What a nanobody needs to hold a bacterial cytidylyltransferase

The target is 2-C-methyl-D-erythritol 4-phosphate cytidylyltransferase from an unclassified Paraburkholderia, possibly a single domain of it.

Target sequence: MTRRLFALIPCAGTGSRSGSALPKQYRTLAGRALLHYTLAAFDALSEFAQTLVVISPDDPHFDARRFSGLRFAVSRCGGASRQASVLTGLMQLVEFGATDADWVLVHDAAR

Starting nanobody: EVQLVESGGGVVQPGGSLRLSCVASRIISDYYLMAWYRQTPGNQRDWLATINTQDRAIYADSVKGRFTVSRDNAKNTVYLQMNSLRPEDTALYYCRDFTYGYWGQGTLVTVSS

Here is the predicted structure of the unmutated complex.
């Protein structure tokens, strides 16, 4: 029995609706969003069946073009807390094929 | 918003092949996760396959090796290539958009002699 490995990146940070601060995952380091580096790390690992980024339903900052060429899916199912976003992300992975025999690695977007 | 239309269903003999299409009304971005399901009367929808924007795909055990999901971003289309079809594959086939959770209306596949 081969267990599949999924990455789940909760990315529904605060501050975007107020227009005040850019959420940390979208701030840049060396010309790339911090989220880019997280996605690139998982993209380099062939063991991962799917990498799922969970953003808030109305996230105004996410721009897929900033991450062109990287292998991941995005869902606007994020909740009011990190825990809520992880829960909804896990439920979405199950609806799209993950089982209780699989492993899910939860990793923050800006680390 | 994304609206999804499945097509390509029909009647096929056992052992035959069929390619289903799911056309989206908006650009399917590299970041959409798309999936195929099927449903027989009186049963819940069964997950079949999921594909991300870079052709990384996973399959239910019941179809692995026989079905292949693919996408053509220029046509806003996701495909399900079904080979070695069996009578048990007779069902209404749906695609689903991960980002917004939309379903298509389905396309019927009948496998019979």
């Amino acid at each position: 029995m081969t267990r599949r490995l999924f990455a789940l990146i909760p990315c529904a940070g605060t501050g975007s609706r107020s227009g005040s601060a850019l959420p940390k995952q979208y701030r840049t380091l060396a010309g790339r969003a911090l989220l880019h580096y997280t996605l690139a790390a998982f993209d380099a690992l062939s063991e991962f069946a799917q990498t799922l980024v969970v953003i808030s339903p109305d996230d105004p900052h996410f721009d897929a073009r900033r991450f062109s060429g990287l292998r991941f899916a995005v869902s606007r199912c994020g909740g009011a807390s990190r825990q809520a976003s992880v829960l909804t992300g896990l439920m979405q992975l199950v609806e799209f094929g993950a089982t209780d025999a699989d492993w899910v690695l939860v990793h923050d977007a800006a680390r | 918003e994304v609206q999804l239309v499945e097509s390509g269903g029909g009647v096929v003999q056992p052992g035959g092949s069929l390619r289903l299409s799911c056309v989206a009304s908006r650009i399917i971005s590299d970041y959409y996760l798309m999936a195929w399901y099927r449903q027989t009367p009186g049963n819940q929808r069964d997950w079949l396959a999921t594909i991300n924007t870079q052709d990384r795909a996973i399959y239910a055990d019941s179809v692995k090796g026989r079905f292949t999901v693919s996408r053509d971003n220029a046509k806003n289309t996701v495909y399900l290539q079904m080979n070695s079809l069996r009578p048990e594959d007779t069902a209404l086939y749906y695609c689903r958009d991960f980002t917004y959770g939309y379903w298509g209306q389905g396309t019927l596949v009948t496998v019979s002699s």

Structures and outcomes alike are computed here: each verdict is a predicted shift in binding, and nothing has been measured.

1. What happens to binding of the target when the binder carries Y31M, T50H, R56D and A57D? Binding probably deteriorates, so the starting design remains the incumbent. In CDR1, the binder's Tyr31 rests on the target's Ala64 and Val74, and its side chain hydrogen-bonds to the backbone of Ala64. In CDR2, Thr50 makes a similar bond to Phe96, Arg56 reaches the backbone of Phe48, and Ala57 only grazes Gln50. The variant has no reliable modelled pose, so its new contacts are unknown. Aspartate is much shorter than arginine, and may simply not reach Phe48 from position 56.

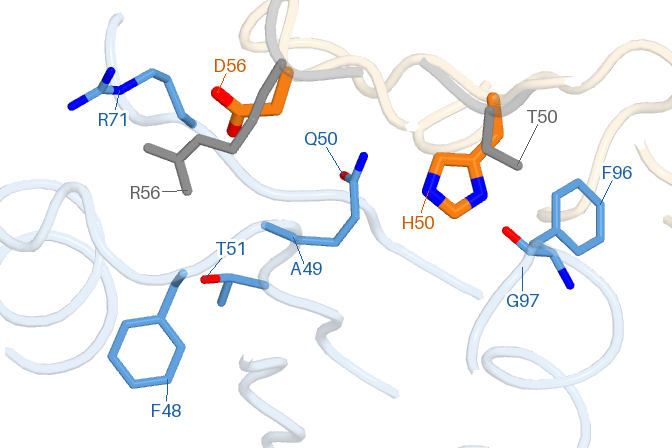
R56D and T50H, with the old side chains in gray, the new ones in orange and target residues including Phe48, Gln50, Arg71 and Phe96 in blue; the variant is laid onto the earlier design's pose. Each close-up shows one of several predicted models, with close polar atoms joined by dashes; the text follows the consensus of the predictions, so the two can differ.

2. How would binding to the target shift if the binder took on L33F, F98M and G101H? It would likely weaken, and the incumbent stays as it was. Leu33 in CDR1 sits against the target's Ala73. Phe98 in CDR3 has a busier post, covering Leu52, Ser75, Gln92 and Phe96, while Gly101 nearby has no steady partner. The model can't place this variant with confidence. With three substitutions made together, the contacts don't say which one hurts.

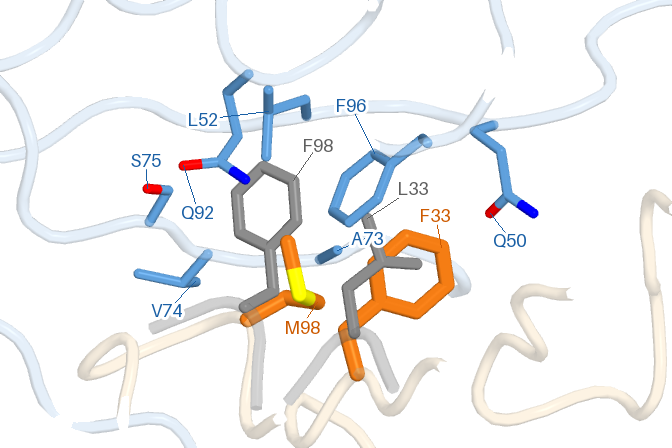
F98M and L33F, drawn with target residues including Leu52, Ala73, Ser75, Gln92 and Phe96.

3. Would swapping the incumbent for the L33F, Q54G and I58N variant improve our predicted hit against the target? No, the prediction is a setback, and the starting design is kept again. Leu33 still leans on the target's Ala73. Two CDR2 residues change with it: Gln54, which lies over Leu70 and Arg71, and Ile58, which nestles against Phe6 and Gly97. The variant's pose is too uncertain to show what replaces them, and the cause can't be pinned to one position.

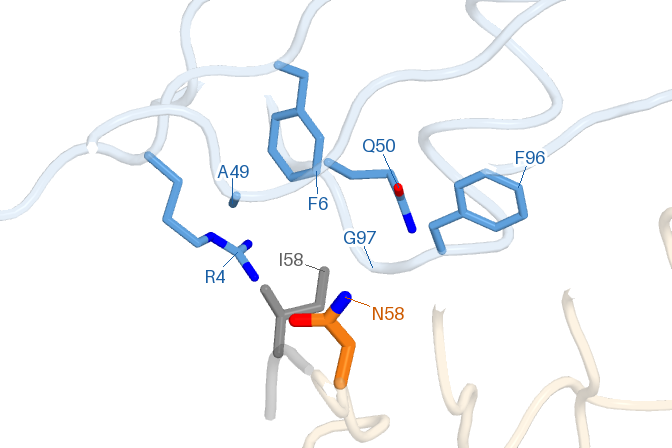
I58N, drawn with the target's Arg4, Phe6, Ala49, Gln50, Phe96 and Gly97.

4. What happens to predicted affinity with L33F, N52D, Q54G and D55G? It rises, and all four substitutions carry forward into a new incumbent. Phe33 keeps the target's Ala73 and adds Gln50, probably because its side chain is larger than leucine's. In CDR2, Asn52 gives up a hydrogen bond to Gln50, and Asp52 lightly touches Gln50, Arg71 and Phe72 instead. Gly54 merely brushes Arg71, and residue 55 has no steady contact before or after. Elsewhere, the backbones of Thr53 and Thr99 pair with those of Phe72 and Arg76, and Arg56's side chain gains the backbone of Arg71. The credit belongs to the set, not to any one member.

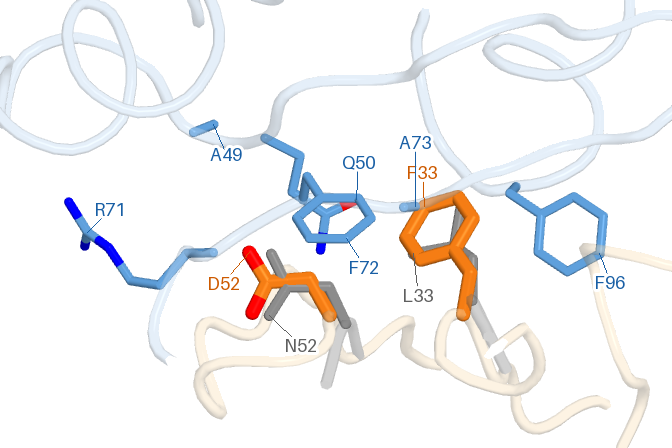
L33F and N52D, drawn with target residues including Gln50, Arg71, Phe72, Ala73 and Phe96.

5. What happens to binding of the target when the binder carries R56E, Y59L, F98L and Y100L? Binding probably deteriorates badly, and the incumbent holds. Arg56 had been bonding through its side chain to the backbones of the target's Phe48 and Arg71. In CDR3, Phe98 covers Leu52, Ser75, Gln92 and Phe96, and Tyr100 lies on Arg76. Tyr59, in CDR2, hardly meets Arg4. No dependable pose emerges for the variant. Leucine at 100 has no aromatic ring to offer Arg76, which may be part of the loss.

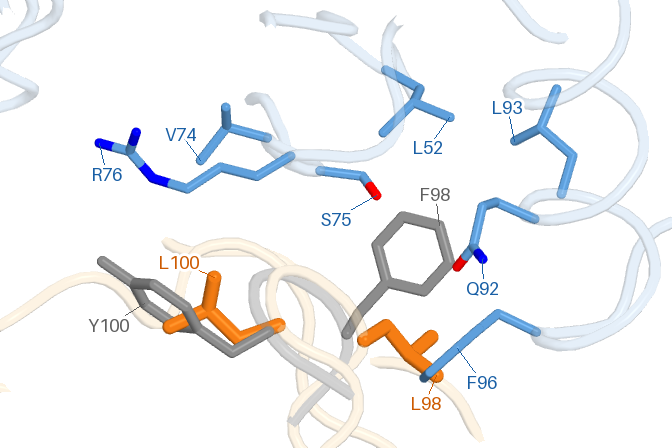
F98L and Y100L, laid onto the earlier design's pose, with target residues including Leu52, Ser75, Arg76, Gln92 and Phe96.

6. How would binding to the target shift if the binder took on D52E, F98L, T99D and Y100K? It would likely weaken by a wide margin, leaving the incumbent in place. Asp52 touches the target only lightly at this stage, but the three CDR3 residues are well engaged: Phe98 as before, Thr99 bonding through its side chain to the backbone of Val74 and through its own backbone to Arg76, and Tyr100 on Arg76. What the replacements do can't be read from so uncertain a model. Lysine at 100 lacks tyrosine's ring and would bring a positive charge close to Arg76, a plausible strain.

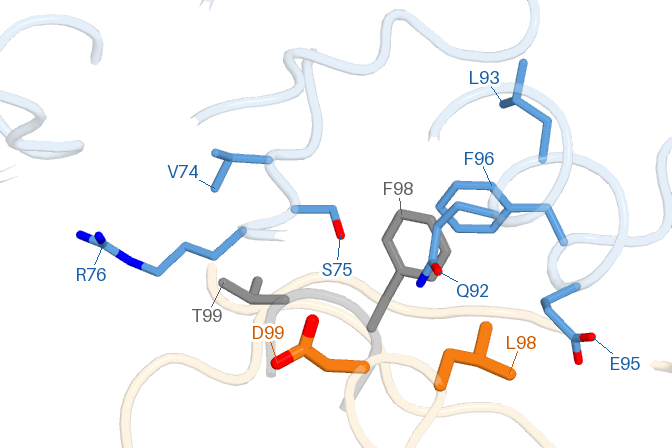
F98L and T99D, drawn with target residues including Val74, Ser75, Arg76, Gln92 and Phe96.

7. Would swapping the incumbent for the Y32L, T53N, F98M and G101H variant improve our predicted hit against the target? Yes, the prediction is an improvement, and these four join the earlier substitutions in a new incumbent. Residue 32, in CDR1, has no steady contact either way. Asn53, in CDR2, keeps its side-chain bonds to the backbones of the target's Leu70 and Phe72, but loses the backbone pairing with Phe72. Met98 still covers Leu52, Gln92 and Phe96, and its backbone now bonds to Ser75. His101 bonds to Ser75 and Gln92, where glycine had no side chain to offer; that may help. Yet F98M and G101H also featured in round 2, so their value seems to depend on what surrounds them.

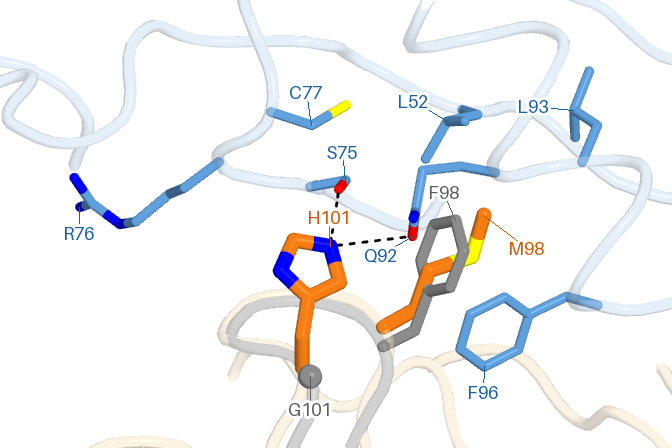
F98M and G101H, drawn with target residues including Leu52, Ser75, Gln92 and Phe96.

8. What happens to predicted affinity with A35I, R56I, Y59P and T99F? It falls steeply, and the incumbent is unchanged. Ala35, in CDR1, is a small residue tucked against the target's Phe96. Arg56 holds the backbones of Phe48 and Arg71, and Thr99 holds Val74 and Arg76; Tyr59 contributes little. The variant can't be placed with confidence. Isoleucine's side chain can't hydrogen-bond, so it could not replace what Arg56 does, though three other changes share the blame.

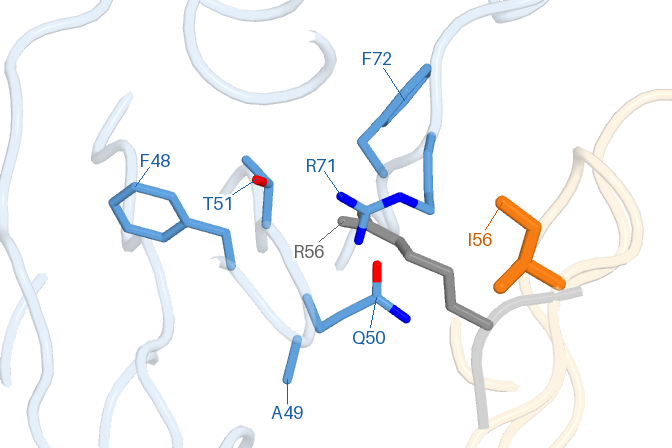
R56I, drawn with target residues including Phe48, Ala49, Gln50, Arg71 and Phe72.

9. What happens to binding of the target when the binder carries D30M, F33L, R56K and I58T? Binding probably deteriorates sharply, and the incumbent stays. F33L restores the starting residue, giving up a phenylalanine that spans the target's Gln50 and Ala73. Lysine keeps Arg56's positive charge but is shorter. Ile58 had been resting on Phe6 and Gln50, and Asp30, in CDR1, had no steady partner. The new pose is unclear. The smaller Leu33 probably covers less of the target, but this round can't isolate it.

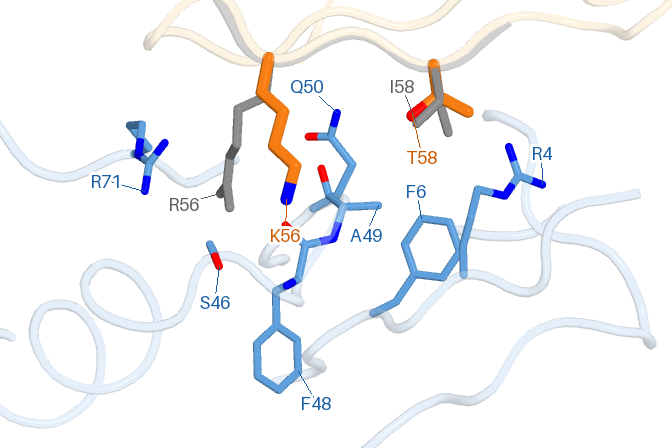
R56K and I58T, laid onto the earlier design's pose, with target residues including Phe6, Phe48, Ala49, Gln50 and Arg71.

10. How would binding to the target shift if the binder took on D52Q alone? It would likely weaken severely, so the incumbent keeps its aspartate. In this incumbent, Asp52 lies against the target's Gln50, with Arg71 in the neighborhood. The model offers no firm position for the glutamine, but as the only substitution it must account for the predicted loss. Glutamine is longer and has no charge, so a negative group near Arg71 disappears, which is a likely reason.

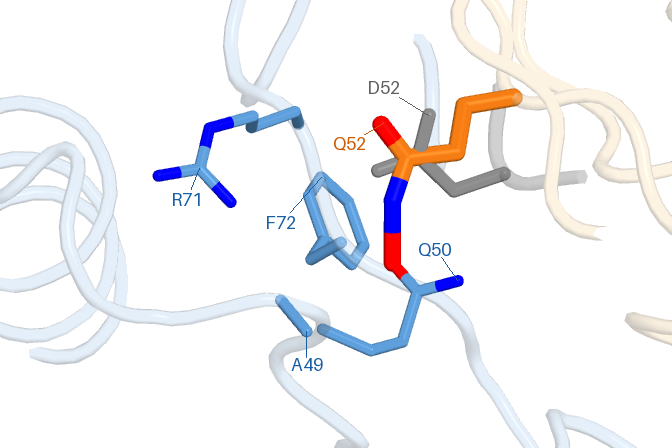
D52Q, drawn with the target's Ala49, Gln50, Arg71 and Phe72.

11. Would swapping the incumbent for the I28T, Y31L and I58N variant improve our predicted hit against the target? Yes, the prediction is an improvement, and all three carry forward. Leu31 lets go of the target's Ala64, which Tyr31 had covered, and residue 28, also in CDR1, touches nothing steadily before or after. Asn58 trades Ile58's packing on Phe6 and Gln50 for a side-chain bond to the backbone of Ala49, a swap its polar side chain makes possible. Phe33 adds Phe96, and Asp52 now bonds to Gln50 and lies on Arg71. There are losses too: Thr50's bond to Phe96, Asn53's to Phe72, and the one from Arg56's backbone to Gln50. I58N was also in round 3's weaker set, so it earns no separate credit.

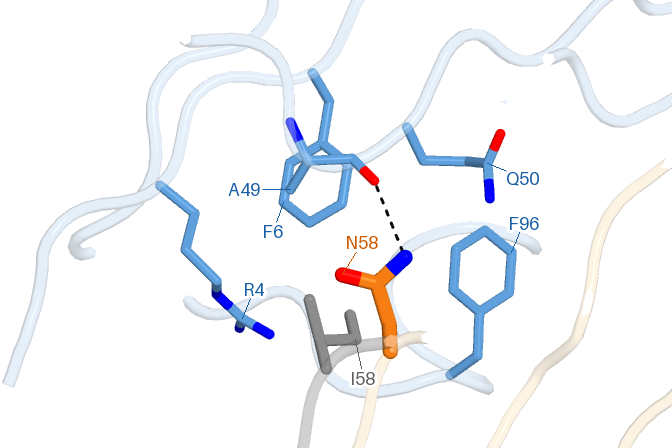
I58N, drawn with the target's Arg4, Phe6, Ala49, Gln50 and Phe96.

12. What happens to predicted affinity with S29Y alone? It holds about steady, and the incumbent keeps its serine. Position 29, in CDR1, has no steady contact with the target, and the much larger tyrosine finds none either. That fits a site lying outside the working interface.

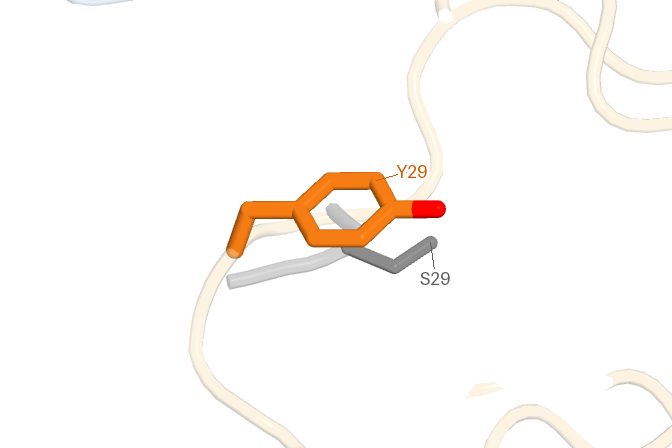
S29Y, with no target residue close enough to be drawn.

13. What happens to binding of the target when the binder carries F33Y, R56D, R96Q and T99R? Binding probably deteriorates greatly, and the incumbent survives. Four engaged residues change at once: Phe33 on the target's Ala73 and Phe96, Arg56 on Phe48, Gln50 and Arg71, Thr99 on Val74 and Arg76, and Arg96, in CDR3, in a salt bridge with Glu95. The variant's own contacts can't be modelled reliably. Glutamine is uncharged and can't form that salt bridge, one probable cost among several.

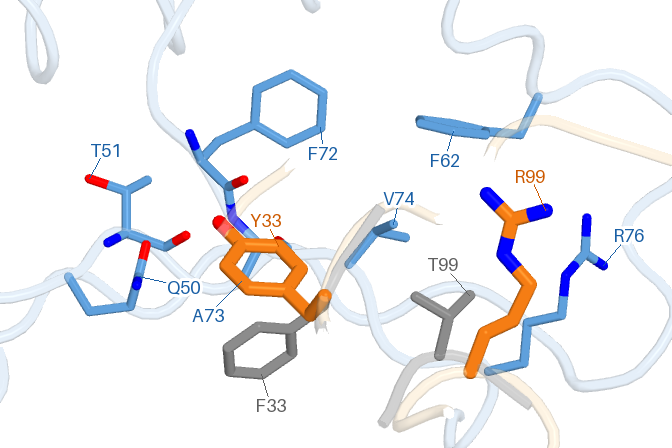
T99R and F33Y, laid onto the earlier design's pose, with target residues including Gln50, Ala73, Val74 and Arg76.

14. How would binding to the target shift if the binder took on L32Y, D52E, G54T and R96Y? It would likely weaken drastically, and the incumbent remains. Leu32 now covers the target's Ala64 and Val74, the patch Tyr31 held in the starting design. Asp52 is bonded to Gln50 and the backbone of Phe72, Gly54 skims Leu70, Arg71 and Phe72, and Arg96 pairs with Glu95. The replacements have no trustworthy pose. Glutamate keeps the charge of Asp52 but is longer, and may fit this crowded spot poorly.

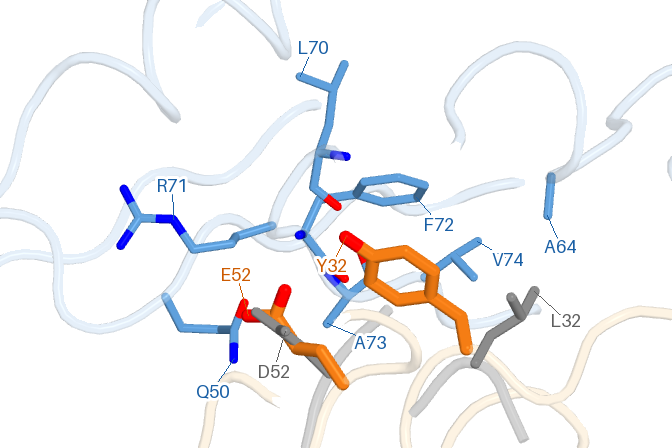
D52E and L32Y, laid onto the earlier design's pose, with target residues including Gln50, Ala64, Arg71, Phe72 and Val74.

15. Would swapping the incumbent for the A57K variant improve our predicted hit against the target? Yes, the prediction is an improvement, and Lys57 carries forward. As the sole substitution, it gets the credit. The contacts don't explain it, however: neither alanine nor lysine steadily touches the target here in CDR2, and the one noted change is a loss, Asp52's hydrogen bond to Gln50.

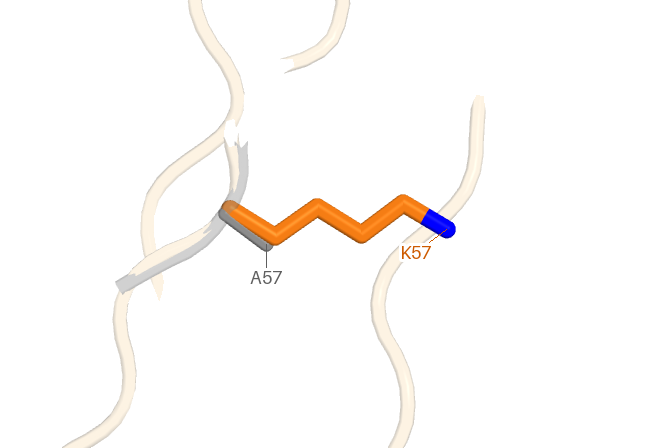
A57K, with no target residue close enough to be drawn.

16. What happens to predicted affinity with D52N alone? It falls heavily, and the incumbent keeps Asp52. This restores the starting residue at 52. Asn52 recovers a hydrogen bond to the target's Gln50 and stays against Phe72 and Ala73, but it leaves Arg71 and loses its bond to the backbone of Phe72. Phe33 gains Leu52 and Asn58 gains Gln50, while Gly54's backbone pairing with Leu70 breaks. Asparagine is almost the same size as aspartate, so the missing negative charge near Arg71 is the likeliest culprit.

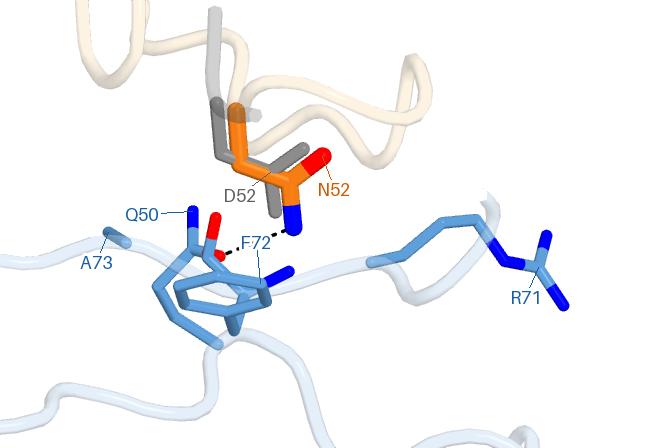
D52N, drawn with the target's Gln50, Arg71, Phe72 and Ala73.

17. What happens to binding of the target when the binder carries F33T, T50W, M98Q and Y100D? Binding probably deteriorates profoundly, and the incumbent stands. Thr33 keeps the target's Phe96 but drops Ala73, as might be expected of a smaller side chain. Trp50 adds Gln50 to Phe96, and Gln98 bonds to the backbone of Glu95 but loses the backbone bond to Ser75. Asp100 forms a salt bridge with Arg76 in place of tyrosine's packing and hydrogen bond. Tyr37, in the framework, gains contact with Glu95, yet Asp52 loses Gln50, Arg71 and Phe72, and Asp30 comes near the like-charged Asp63. The new salt bridge doesn't appear to offset the rest.

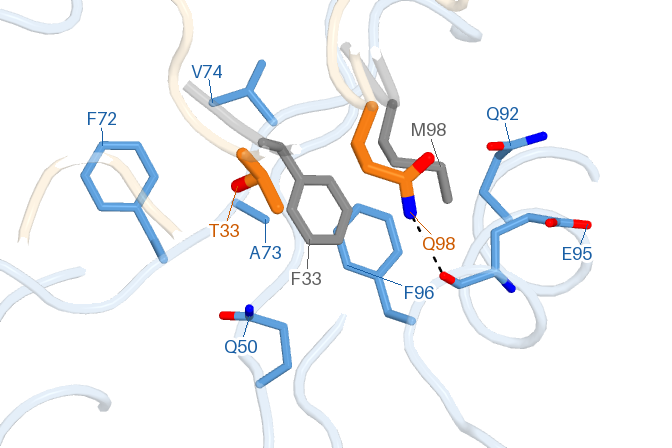
F33T and M98Q, drawn with target residues including Gln50, Ala73, Val74, Gln92, Glu95 and Phe96.

The overall best is therefore the incumbent from round 15, predicted to bind far better than the starting design. It carries I28T, Y31L, Y32L, L33F, N52D, T53N, Q54G, D55G, A57K, I58N, F98M and G101H.

Final design: EVQLVESGGGVVQPGGSLRLSCVASRITSDLLFMAWYRQTPGNQRDWLATIDNGGRKNYADSVKGRFTVSRDNAKNTVYLQMNSLRPEDTALYYCRDMTYHYWGQGTLVTVSS

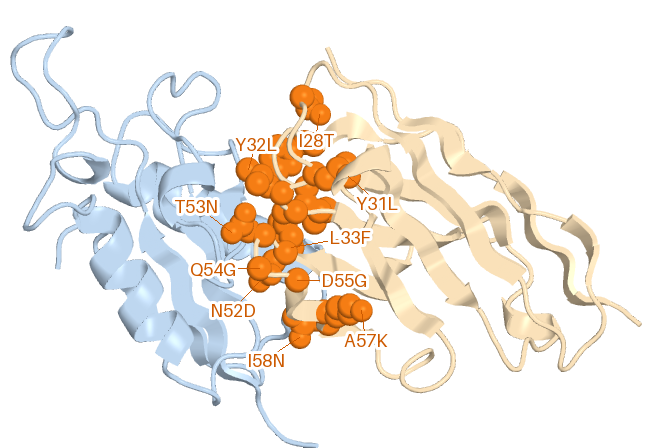
The whole final complex, with the target in pale blue, the binder in pale orange and the side chains that differ from the start as orange spheres.

What this target wants from a binder

The clearest predicted preference is aspartate at 52, beside the target's Gln50, Arg71 and Phe72. Asparagine and glutamine each fare far worse there alone, which points to the negative charge. Glutamate falls short only in company, so the case against a longer acid is weaker.

The other lessons come mostly from grouped substitutions, and deserve more caution. The predictions favor keeping Arg56, whose long side chain reaches the backbone of Phe48; aspartate, glutamate, isoleucine and lysine all appear in losing sets. They also favor a positive charge at 96 to pair with Glu95. At 100, they favor tyrosine's ring against Arg76, even over an acid that forms a salt bridge. Thr99, small and able to hydrogen-bond, looks worth keeping beside Val74 and Arg76.

At 33, a broad phenylalanine over Ala73 and Phe96 belongs to the best design, though it also appears in two losing sets. Leu32 covers Ala64 and Val74 there, and Met98 sits on Phe96, where leucine and glutamine appear only in losing sets. His101, Asn58 and Gly54 suit the final background, but each also appeared in an early set that fared worse, so they are best judged in context.

Away from the contacts, Lys57 is predicted to help for reasons the model doesn't show, while position 29 seems indifferent. What the predictions advise against is removing the charge at 52, or disturbing several of the anchors at 33, 56, 96, 99 and 100 together.